# Mutating an antibody Fv against a DivIVA domain-containing protein

Target, a DivIVA domain-containing protein from Micromonosporaceae: MSRDFVVVLRGYNRAEVDQVVALAEEALASGNSVSQAAARTAISEAGFSVALRGYDRGEVDQELARLLEKLG

Starting Fv, numbered sequentially along each chain: VH: QVQLVESGGGVVRPGRSLRLSCAASGFTVGDSYMNWVRQAPGKGLEWVAYIEDDGSDKYYRDSVKGRFTISRDDSKNTLYLQMNSLRTEDTAVYYCARDREYEDGGYPLFIIMDVWGLGTTVTVSS VL: DIVMTQSPLSLSVTPGEPASISCRSSQSLVDEDGDNLLDWYLQKPGHSPQLLIYLNSNRYSGVPDRFSGSGSGTEYTLKISRVEAEDVGVYYCMQSYILPHTFGQGTKLEIK

A model of the two together, with the target as the first chain:
Amino acid sequence: MSRDFVVVLRGYNRAEVDQVVALAEEALASGNSVSQAAARTAISEAGFSVALRGYDRGEVDQELARLLEKLG
Amino acid sequence: QVQLVESGGGVVRPGRSLRLSCAASGFTVGDSYMNWVRQAPGKGLEWVAYIEDDGSDKYYRDSVKGRFTISRDDSKNTLYLQMNSLRTEDTAVYYCARDREYEDGGYPLFIIMDVWGLGTTVTVSS
Amino acid sequence: DIVMTQSPLSLSVTPGEPASISCRSSQSLVDEDGDNLLDWYLQKPGHSPQLLIYLNSNRYSGVPDRFSGSGSGTEYTLKISRVEAEDVGVYYCMQSYILPHTFGQGTKLEIK
């Protein structure tokens, strides 16, 4: 999925966010119940470091909530 | 012309509280990200916390989170650090410091802690 | 937290000689835009710190051109081409990439 988050000063670490989003999107595409459970855990336990330049935290939080809802 | 002056340091026993002030002149505190940095006697520098230019966002190093609160009063052009449940390892000179933001081609750029205050000393001992 | 390691921790220099201070980070300080998020500060004896170099290679206003920063990734160097008496103090590198910002231990520069 090509979802671009706005880059701001003092936002979520971009590499860390991309990793979690990619995991969730791969799980949804596969439909595999084990990978979907792992993705739900990754989102629920996600604690992103704050980078001096990073993704807007509100946009990331909103997208993760959307992905979590789709994962059931 | 830009100046930061800290005050409110002192000698206190463990478990007590202090409030540090950082009075700014030559710029508006509410237009800048502001930081606290500390230096234990004979030791190096340790970043403590920042507050965003509109005050909505704050970040603390783990060792002070839940005990220290950064804030500001725009009407007095003053930054504060409320320090609760003080420990001996909080003994340090405390500096406030300003970040500078600017844009290059519409992209946000920054200079971190380009102006520092004079420092105020906190001693936590029995 | 990103650990910053400076070397040497102490340096004694004859006036007019060059000096070199190294700073190593526990992870890359290059962000997605290609900037090296590493700054240098000087704390002269009895004074508060002052900014020397920001974003690895940019001299702050009023800093003499004998100071320069270089490096990339995890290894950075501050060089003073000819040390003067006013350069004495403790030099700190700091990473600004990930919060919390973290400093090296400091390098004390003295005149022989």
């Amino acid at each position: 999925m090509s979802r671009d988050f706005v880059v701001v000063l003092r936002g979520y670490n971009r590499a860390e966010v991309d990793q979690v989003v990619a995991l969730a999107e791969e799980a949804l595409a596969s439909g595999n119940s084990v990978s979907q459970a792992a993705a739900r855990t990754a989102i629920s336990e996600a604690g992103f470091s704050v980078a001096l330049r990073g993704y807007d935290r509100g946009e990331v939080d909103q997208e993760l909530a959307r992905l979590l809802e789709k994962l059931g | 012309q830009v100046q930061l002056v800290e005050s409110g340091g002192g000698v206190v026993r463990p478990g007590r509280s202090l409030r540090l002030s950082c009075a700014a002149s030559g710029f508006t505190v509410g237009d800048s990200y502001m930081n606290w940095v500390r230096q234990a006697p004979g030791k190096g520098l340790e970043w403590v916390a920042y507050i965003e230019d509109d005050g909505s966002d704050k970040y603390y190093r783990d060792s002070v989170k839940g005990r220290f609160t950064i804030s500001r009063d725009d009407s007095k052009n003053t930054l504060y650090l409320q320090m609760n449940s003080l420990r001996t390892e909080d003994t340090a000179v405390y500096y406030c410091a300003r970040d500078r933001e600017y844009e290059d081609g519409g992209y946000p750029l920054f200079i971190i802690m380009d102006v520092w205050g004079l420092g105020t000393t906190v001693t936590v001992s029995s | 937290d990103i650990v910053m390691t400076q070397s040497p921790l102490s340096l004694s220099v004859t006036p007019g000689e060059p000096a070199s201070i190294s700073c190593r980070s526990s992870q890359s300080l290059v962000d997605e835009d290609g900037d090296n998020l590493l700054d240098w500060y000087l704390q002269k004896p009895g004074h508060s710190p002052q900014l020397l170099i920001y974003l690895n290679s940019n001299r702050y206003s009023g800093v003499p051109d004998r100071f320069s920063g270089s490096g990339s990734g995890t290894e950075y160097t501050l060089k003073i081409s000819r040390v003067e008496a006013e350069d004495v103090g403790v030099y700190y590198c700091m990473q600004s990439y990930i919060l919390p910002h973290t400093f090296g231990q400091g390098t004390k520069l003295e005149i022989k």

All structures and outcomes here are computed predictions, with nothing measured in a lab.

## Heavy-chain Y59->F and light-chain D31->W

Heavy-chain Y59 rests against target V50, and light-chain D31 forms a salt bridge with target R53. What follows from Y59->F with D31->W?

The variant is predicted to bind more weakly, so the parent sequence stays. No reliable pose emerges; losing the acid may contribute.

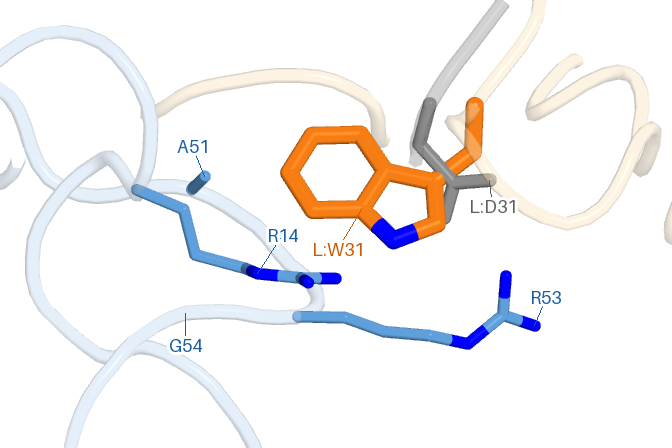
Light-chain D31->W near target R14, A51 and R53, with the old side chain gray, the new one orange and target residues blue. Each close-up shows one of several predicted models, with close polar atoms joined by dashes; a bond that most other predictions lack is treated as absent in the text.

## Light-chain E32->D

Light-chain E32 lies against target R14 and pairs with its charge. Does shortening it through E32->D matter?

Predicted affinity decreases, and E32 is retained. The modelled pose is too uncertain to show why.

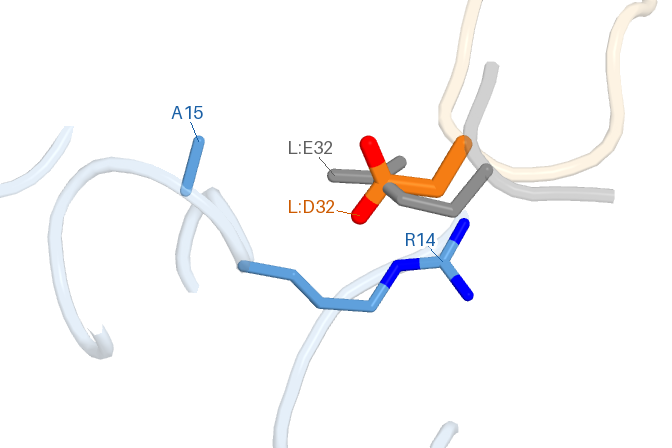
Light-chain E32->D beside target R14 and A15.

## Light-chain I98->V and L99->I

Light-chain I98 touches target S49 and A51, while L99 meets target V50 through packing and a backbone hydrogen bond. How do I98->V and L99->I fare?

Predicted affinity is about the same, and neither is kept. V98 touches only A51, I99 preserves both V50 contacts, and heavy-chain P108 gains packing. Similar hydrophobic residues seem tolerated here.

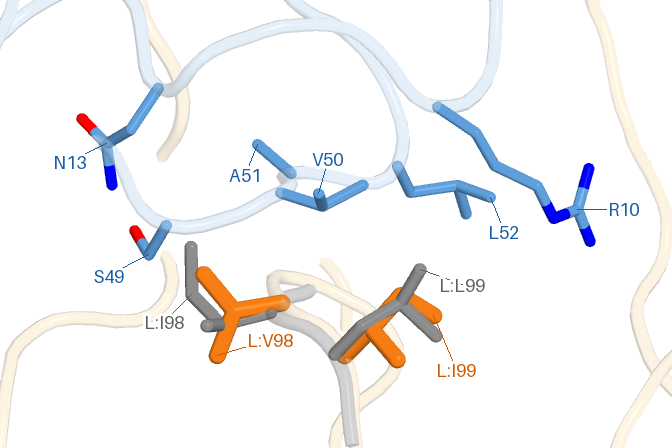
Light-chain I98->V and L99->I near target S49, V50 and A51.

## Heavy-chain I111->L

Heavy-chain I111, in CDR-H3, has no consistent target contact. What does I111->L do?

The variant is predicted to bind far more tightly and becomes the parent sequence. L111 nestles against target L9 and L52, probably because branching farther from the backbone suits this hydrophobic patch. Heavy-chain Y107 gains target V7 and P108 gains V7 and V8, although heavy-chain F110 loses packing and D99 loses its salt bridge to target R10.

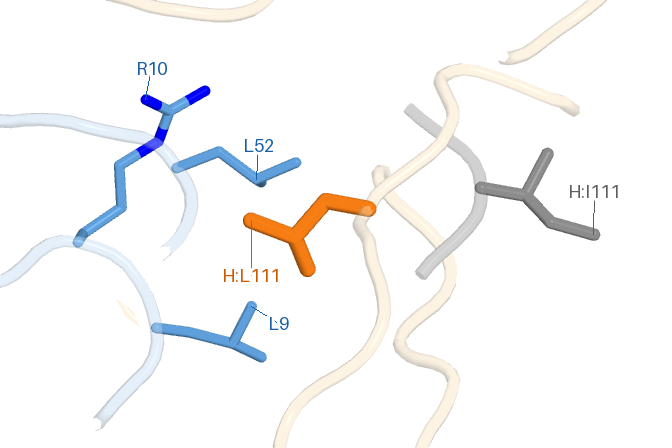
Heavy-chain I111->L among target L9, R10 and L52.

## Heavy-chain E101->P and light-chain S96->K

Heavy-chain E101 contacts target L9, and the light-chain S96 backbone hydrogen-bonds to target R10. What happens with E101->P and S96->K?

This variant comes out far behind in the prediction and is dropped. It has no dependable pose, but proline might distort CDR-H3, or lysine might repel R10.

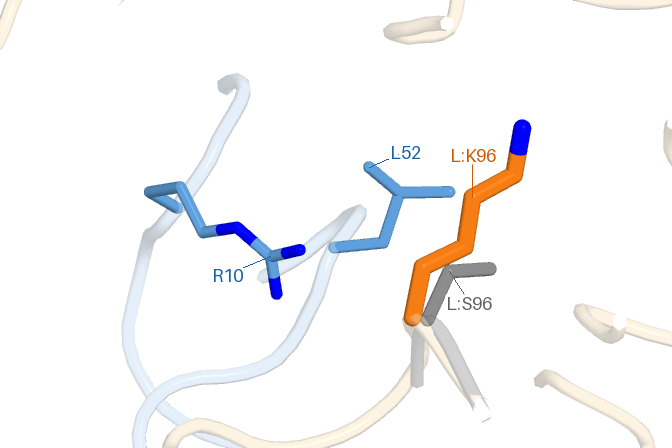
Light-chain S96->K, overlaid on the parent's pose, near target R10 and L52.

## Heavy-chain F110->L and light-chain Y97->V

Heavy-chain F110 grazes target L9, L52 and R53. Light-chain Y97 leans on target A51, with backbone hydrogen bonds to target R10 and L52. What comes of F110->L with Y97->V?

Predicted affinity decreases sharply, and both are discarded. L110 remains peripheral, V97 keeps only the L52 bond, and CDR-H3 packing shifts toward heavy-chain L109. Losing the tyrosine may unsettle CDR-L3, though neither mutation is isolated.

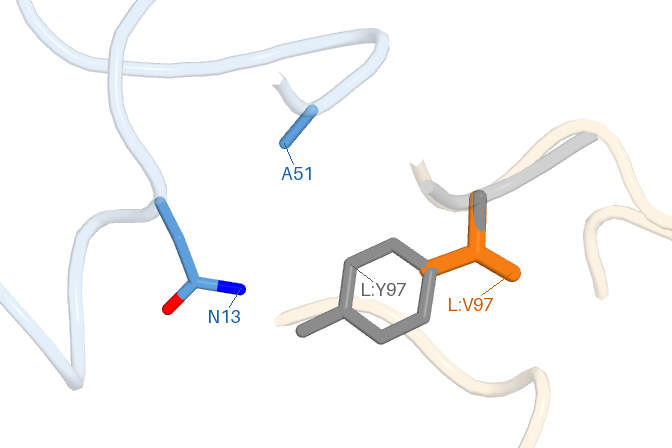
Light-chain Y97->V near target N13 and A51.

## Light-chain D35->F and L37->F

In light-chain CDR-L1, D35 forms a salt bridge with target R53 and L37 touches target L52. How do D35->F and L37->F compare?

The variant is expected to be a much weaker binder and is set aside. Its pose is uncertain; lost charge pairing and crowding are both plausible.

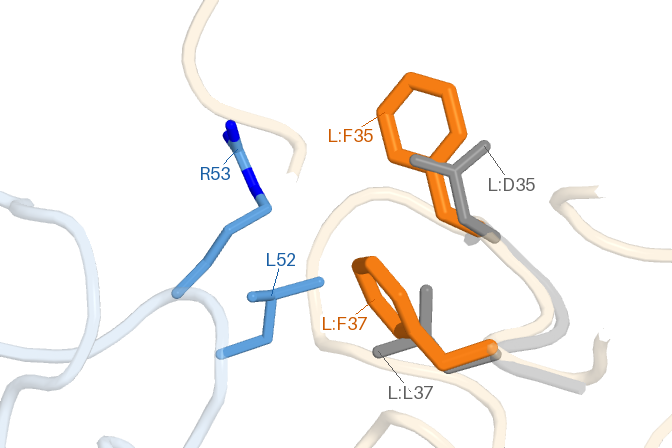
Light-chain D35->F and L37->F beside target L52 and R53.

## Light-chain S96->A and H101->E

Light-chain S96 and H101 both hydrogen-bond to target R10, S96 through its backbone. What do S96->A and H101->E bring?

Predicted affinity increases, and both join the parent sequence. A96 keeps the backbone bond, while E101 forms a salt bridge with R10. That charge pairing is a likely reason, although alanine may contribute.

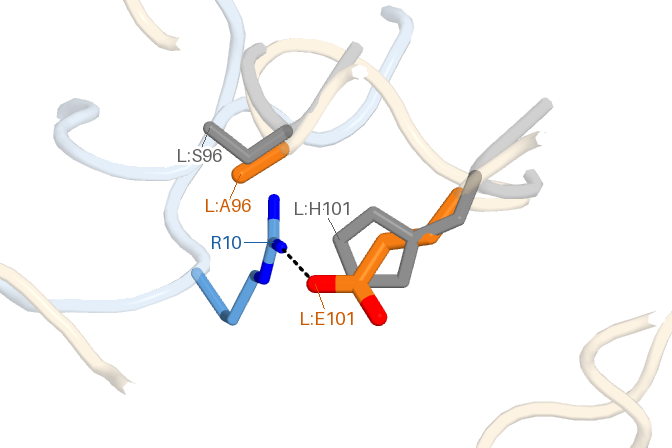
Light-chain S96->A and H101->E around target R10.

## Light-chain Y97->R

Light-chain Y97 still contacts target A51, R10 and L52. What is the effect of Y97->R?

The variant is predicted to bind far more weakly, so Y97 stays. The pose changes, with R97 bonding backbone to backbone with target L9. As valine also suggests, the aromatic ring may support the parent's docking arrangement.

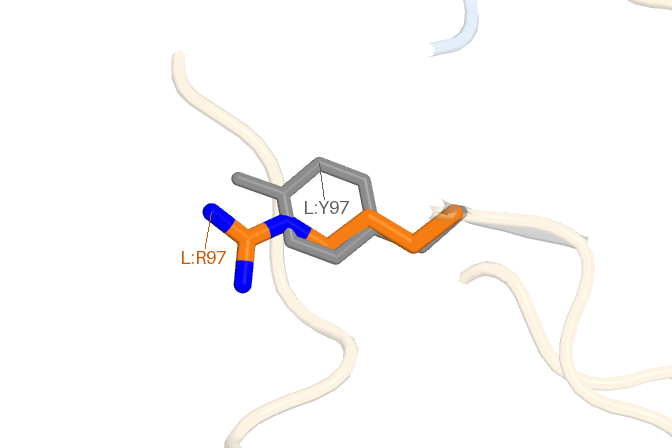
Light-chain Y97->R, with the parent overlaid on the new pose and no target residue close enough to draw.

## Light-chain E32->D in the current parent sequence

Light-chain E32 now hydrogen-bonds to the target A15 backbone besides pairing with target R14. What does E32->D do here?

Predicted affinity is essentially unchanged, and E32 stays. D32 keeps the R14 contacts but loses A15. Given the earlier result, the cost of shortening this acid apparently depends on the surrounding sequence.

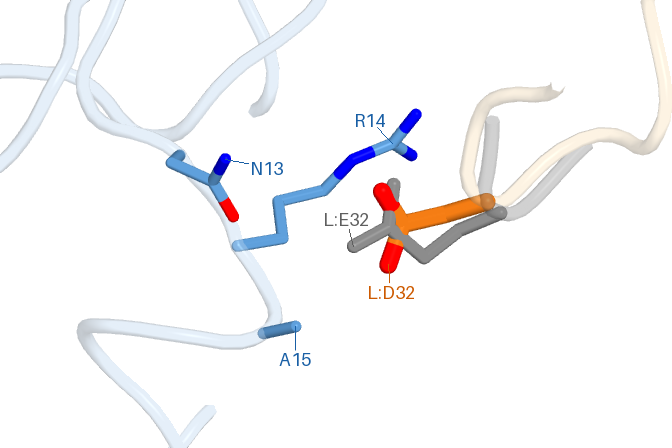
Light-chain E32->D beside target N13, R14 and A15.

## Light-chain D33->N and L99->I

Light-chain D33 forms salt bridges with target R14 and R53, while L99 sits against target R10 and V50. How does D33->N with L99->I turn out?

The pair comes out far behind in the prediction and is dropped. N33 still touches both arginines but without salt bridges, and heavy-chain P108 loses packing. Since I99 retains leucine's contacts, the missing charge is the likelier cause.

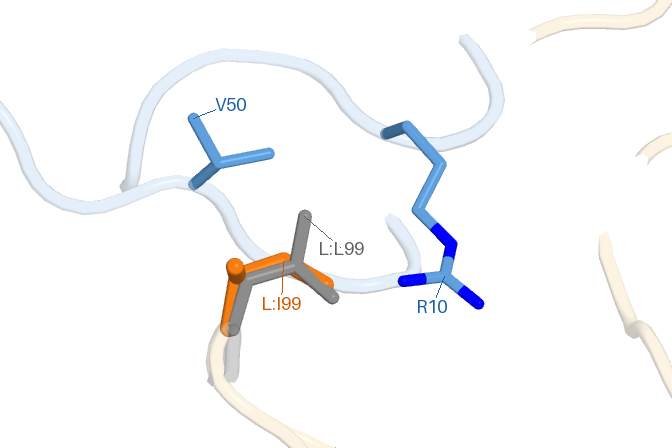
Light-chain L99->I near target R10 and V50.

## Light-chain L99->E

Light-chain L99 offers a hydrophobic surface to target R10 and V50. What if L99->E puts an acid there?

The variant is expected to be a weaker binder and is not kept. E99 holds V50 but leaves R10, and light-chain A96 and Y97 lose their backbone bonds to R10. Leucine may help position that arginine.

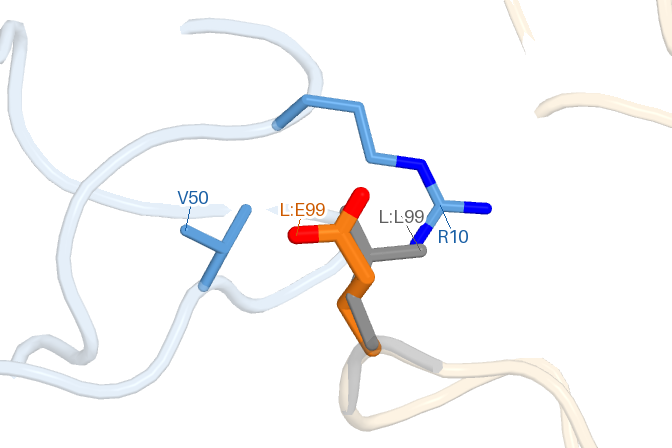
Light-chain L99->E near target R10 and V50.

## Heavy-chain Y33->H and Y50->D

Heavy-chain Y33 brushes target L9 and R10, and Y50 lies against R10. What results from Y33->H and Y50->D?

Predicted affinity decreases greatly, so both tyrosines remain. H33 stays marginal and D50 forms a salt bridge with R10, but light-chain A96 and Y97 lose their bonds to it. The acid may draw R10 out of place.

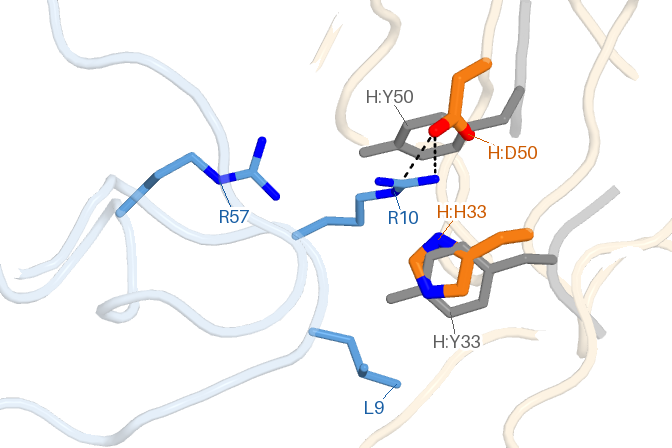
Heavy-chain Y33->H and Y50->D near target L9, R10 and R57.

## Heavy-chain E101->K and light-chain L37->I

Heavy-chain E101 touches target L9, and light-chain L37 touches target L52. Where do E101->K and L37->I lead?

The variant comes out ahead in the prediction and becomes the parent sequence. Both positions keep their partners, while heavy-chain Y59 loses target V50. These contacts neither explain the gain nor single out a mutation.

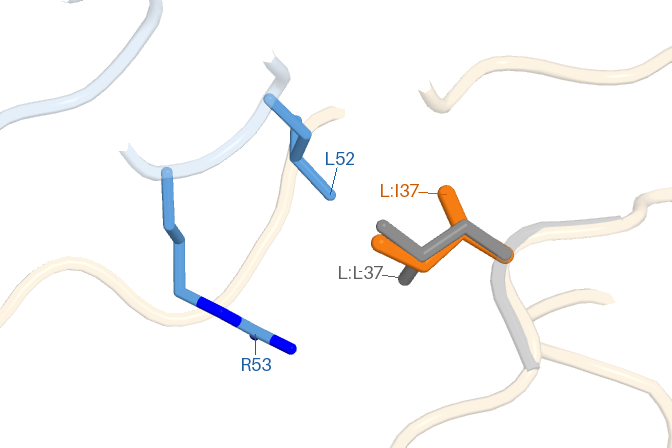
Light-chain L37->I beside target L52 and R53.

## Light-chain L99->D

Light-chain L99 still rests on target R10 and V50. How does the shorter acid of L99->D fare?

It is predicted to bind more weakly, and leucine stays. D99 keeps V50 and forms a salt bridge with R10, but light-chain E101 loses its own. The variant seems to trade one bridge for another while sacrificing hydrophobic packing.

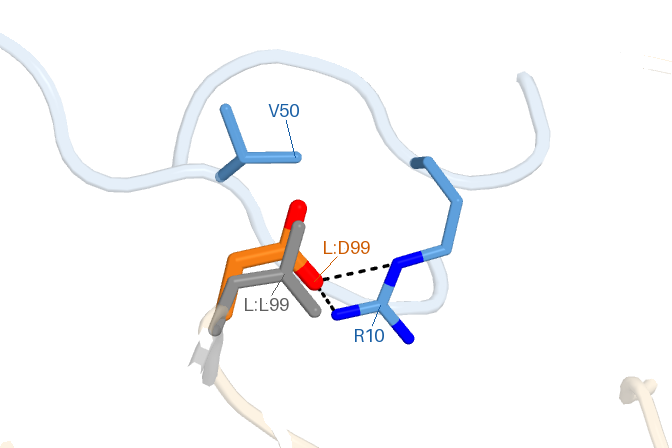
Light-chain L99->D near target R10 and V50.

## Heavy-chain L111->I and light-chain D35->K

Heavy-chain L111 contacts target L9 and L52, and light-chain D35 pairs with target R53. What happens with L111->I and D35->K?

A far weaker binder is expected, and neither is kept. Neither new residue holds a consistent target contact. Lost hydrophobic packing and repulsion from R53 probably both contribute.

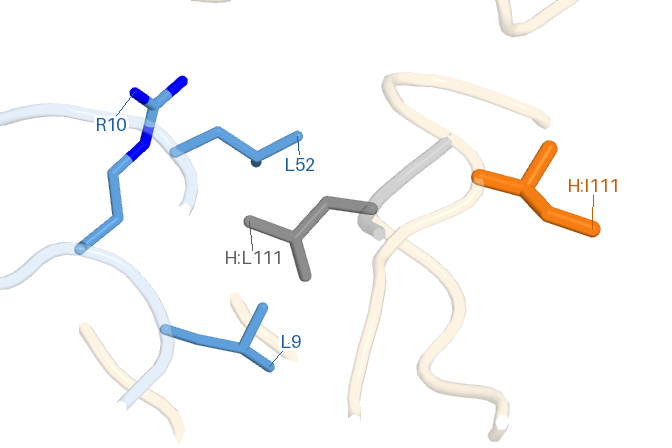
Heavy-chain L111->I among target L9, R10 and L52.

## Heavy-chain Y107->I and L109->A

Heavy-chain Y107 touches target V7 and hydrogen-bonds to target R14, while the L109 backbone bonds to target R53. What do Y107->I and L109->A change?

The variant comes out about level in the prediction, so the parent sequence stands. I107 merely skims R53, while A109 keeps the backbone bond and touches target L9. The original side chains appear replaceable, unless their effects cancel.

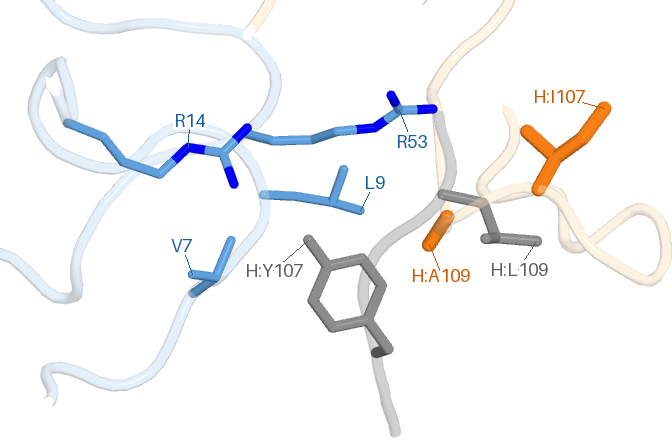
Heavy-chain Y107->I and L109->A near target V7, L9, R14 and R53.

## Heavy-chain E101->K and I111->L with light-chain L37->I, S96->A and H101->E

The best design carries these five mutations and is predicted to bind far more tightly than the start, with a confidently modelled interface.

Final Fv: VH: QVQLVESGGGVVRPGRSLRLSCAASGFTVGDSYMNWVRQAPGKGLEWVAYIEDDGSDKYYRDSVKGRFTISRDDSKNTLYLQMNSLRTEDTAVYYCARDRKYEDGGYPLFLIMDVWGLGTTVTVSS VL: DIVMTQSPLSLSVTPGEPASISCRSSQSLVDEDGDNILDWYLQKPGHSPQLLIYLNSNRYSGVPDRFSGSGSGTEYTLKISRVEAEDVGVYYCMQAYILPETFGQGTKLEIK

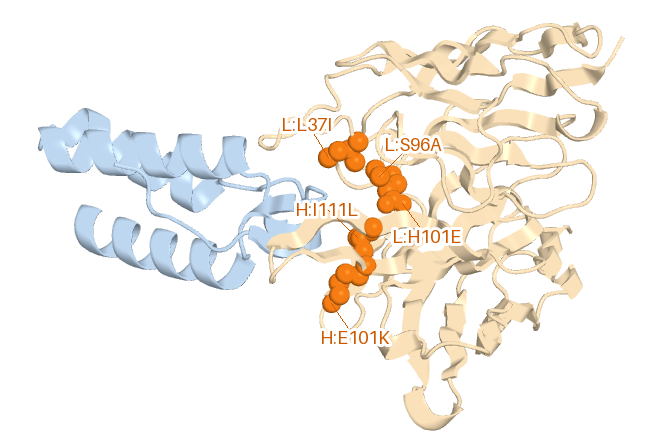
The final complex, with the target pale blue, the binder pale orange and mutated side chains as orange spheres.

For this target, the predictions favor hydrophobic packing on L9 and L52 with acids facing the nearby arginines. Heavy-chain 111 prefers leucine to isoleucine, the clearest single gain. Heavy-chain K101 and light-chain I37, favored as a pair, touch the same patch. Light-chain 31, 32, 33 and 35 are best left acidic opposite target R14 and R53.

Along target V50 to L52, the predictions favor tyrosine at light-chain 97 and aliphatic residues at 98 and 99, with the backbone hydrogen bonds intact. Target R10 appears best held by light-chain E101, the CDR-L3 backbone and packing from heavy-chain Y50 and light-chain L99. The predictions disfavor swapping those packing residues for acids, even when a salt bridge forms, as well as variants with positive charge at light-chain 35, 96 or 97.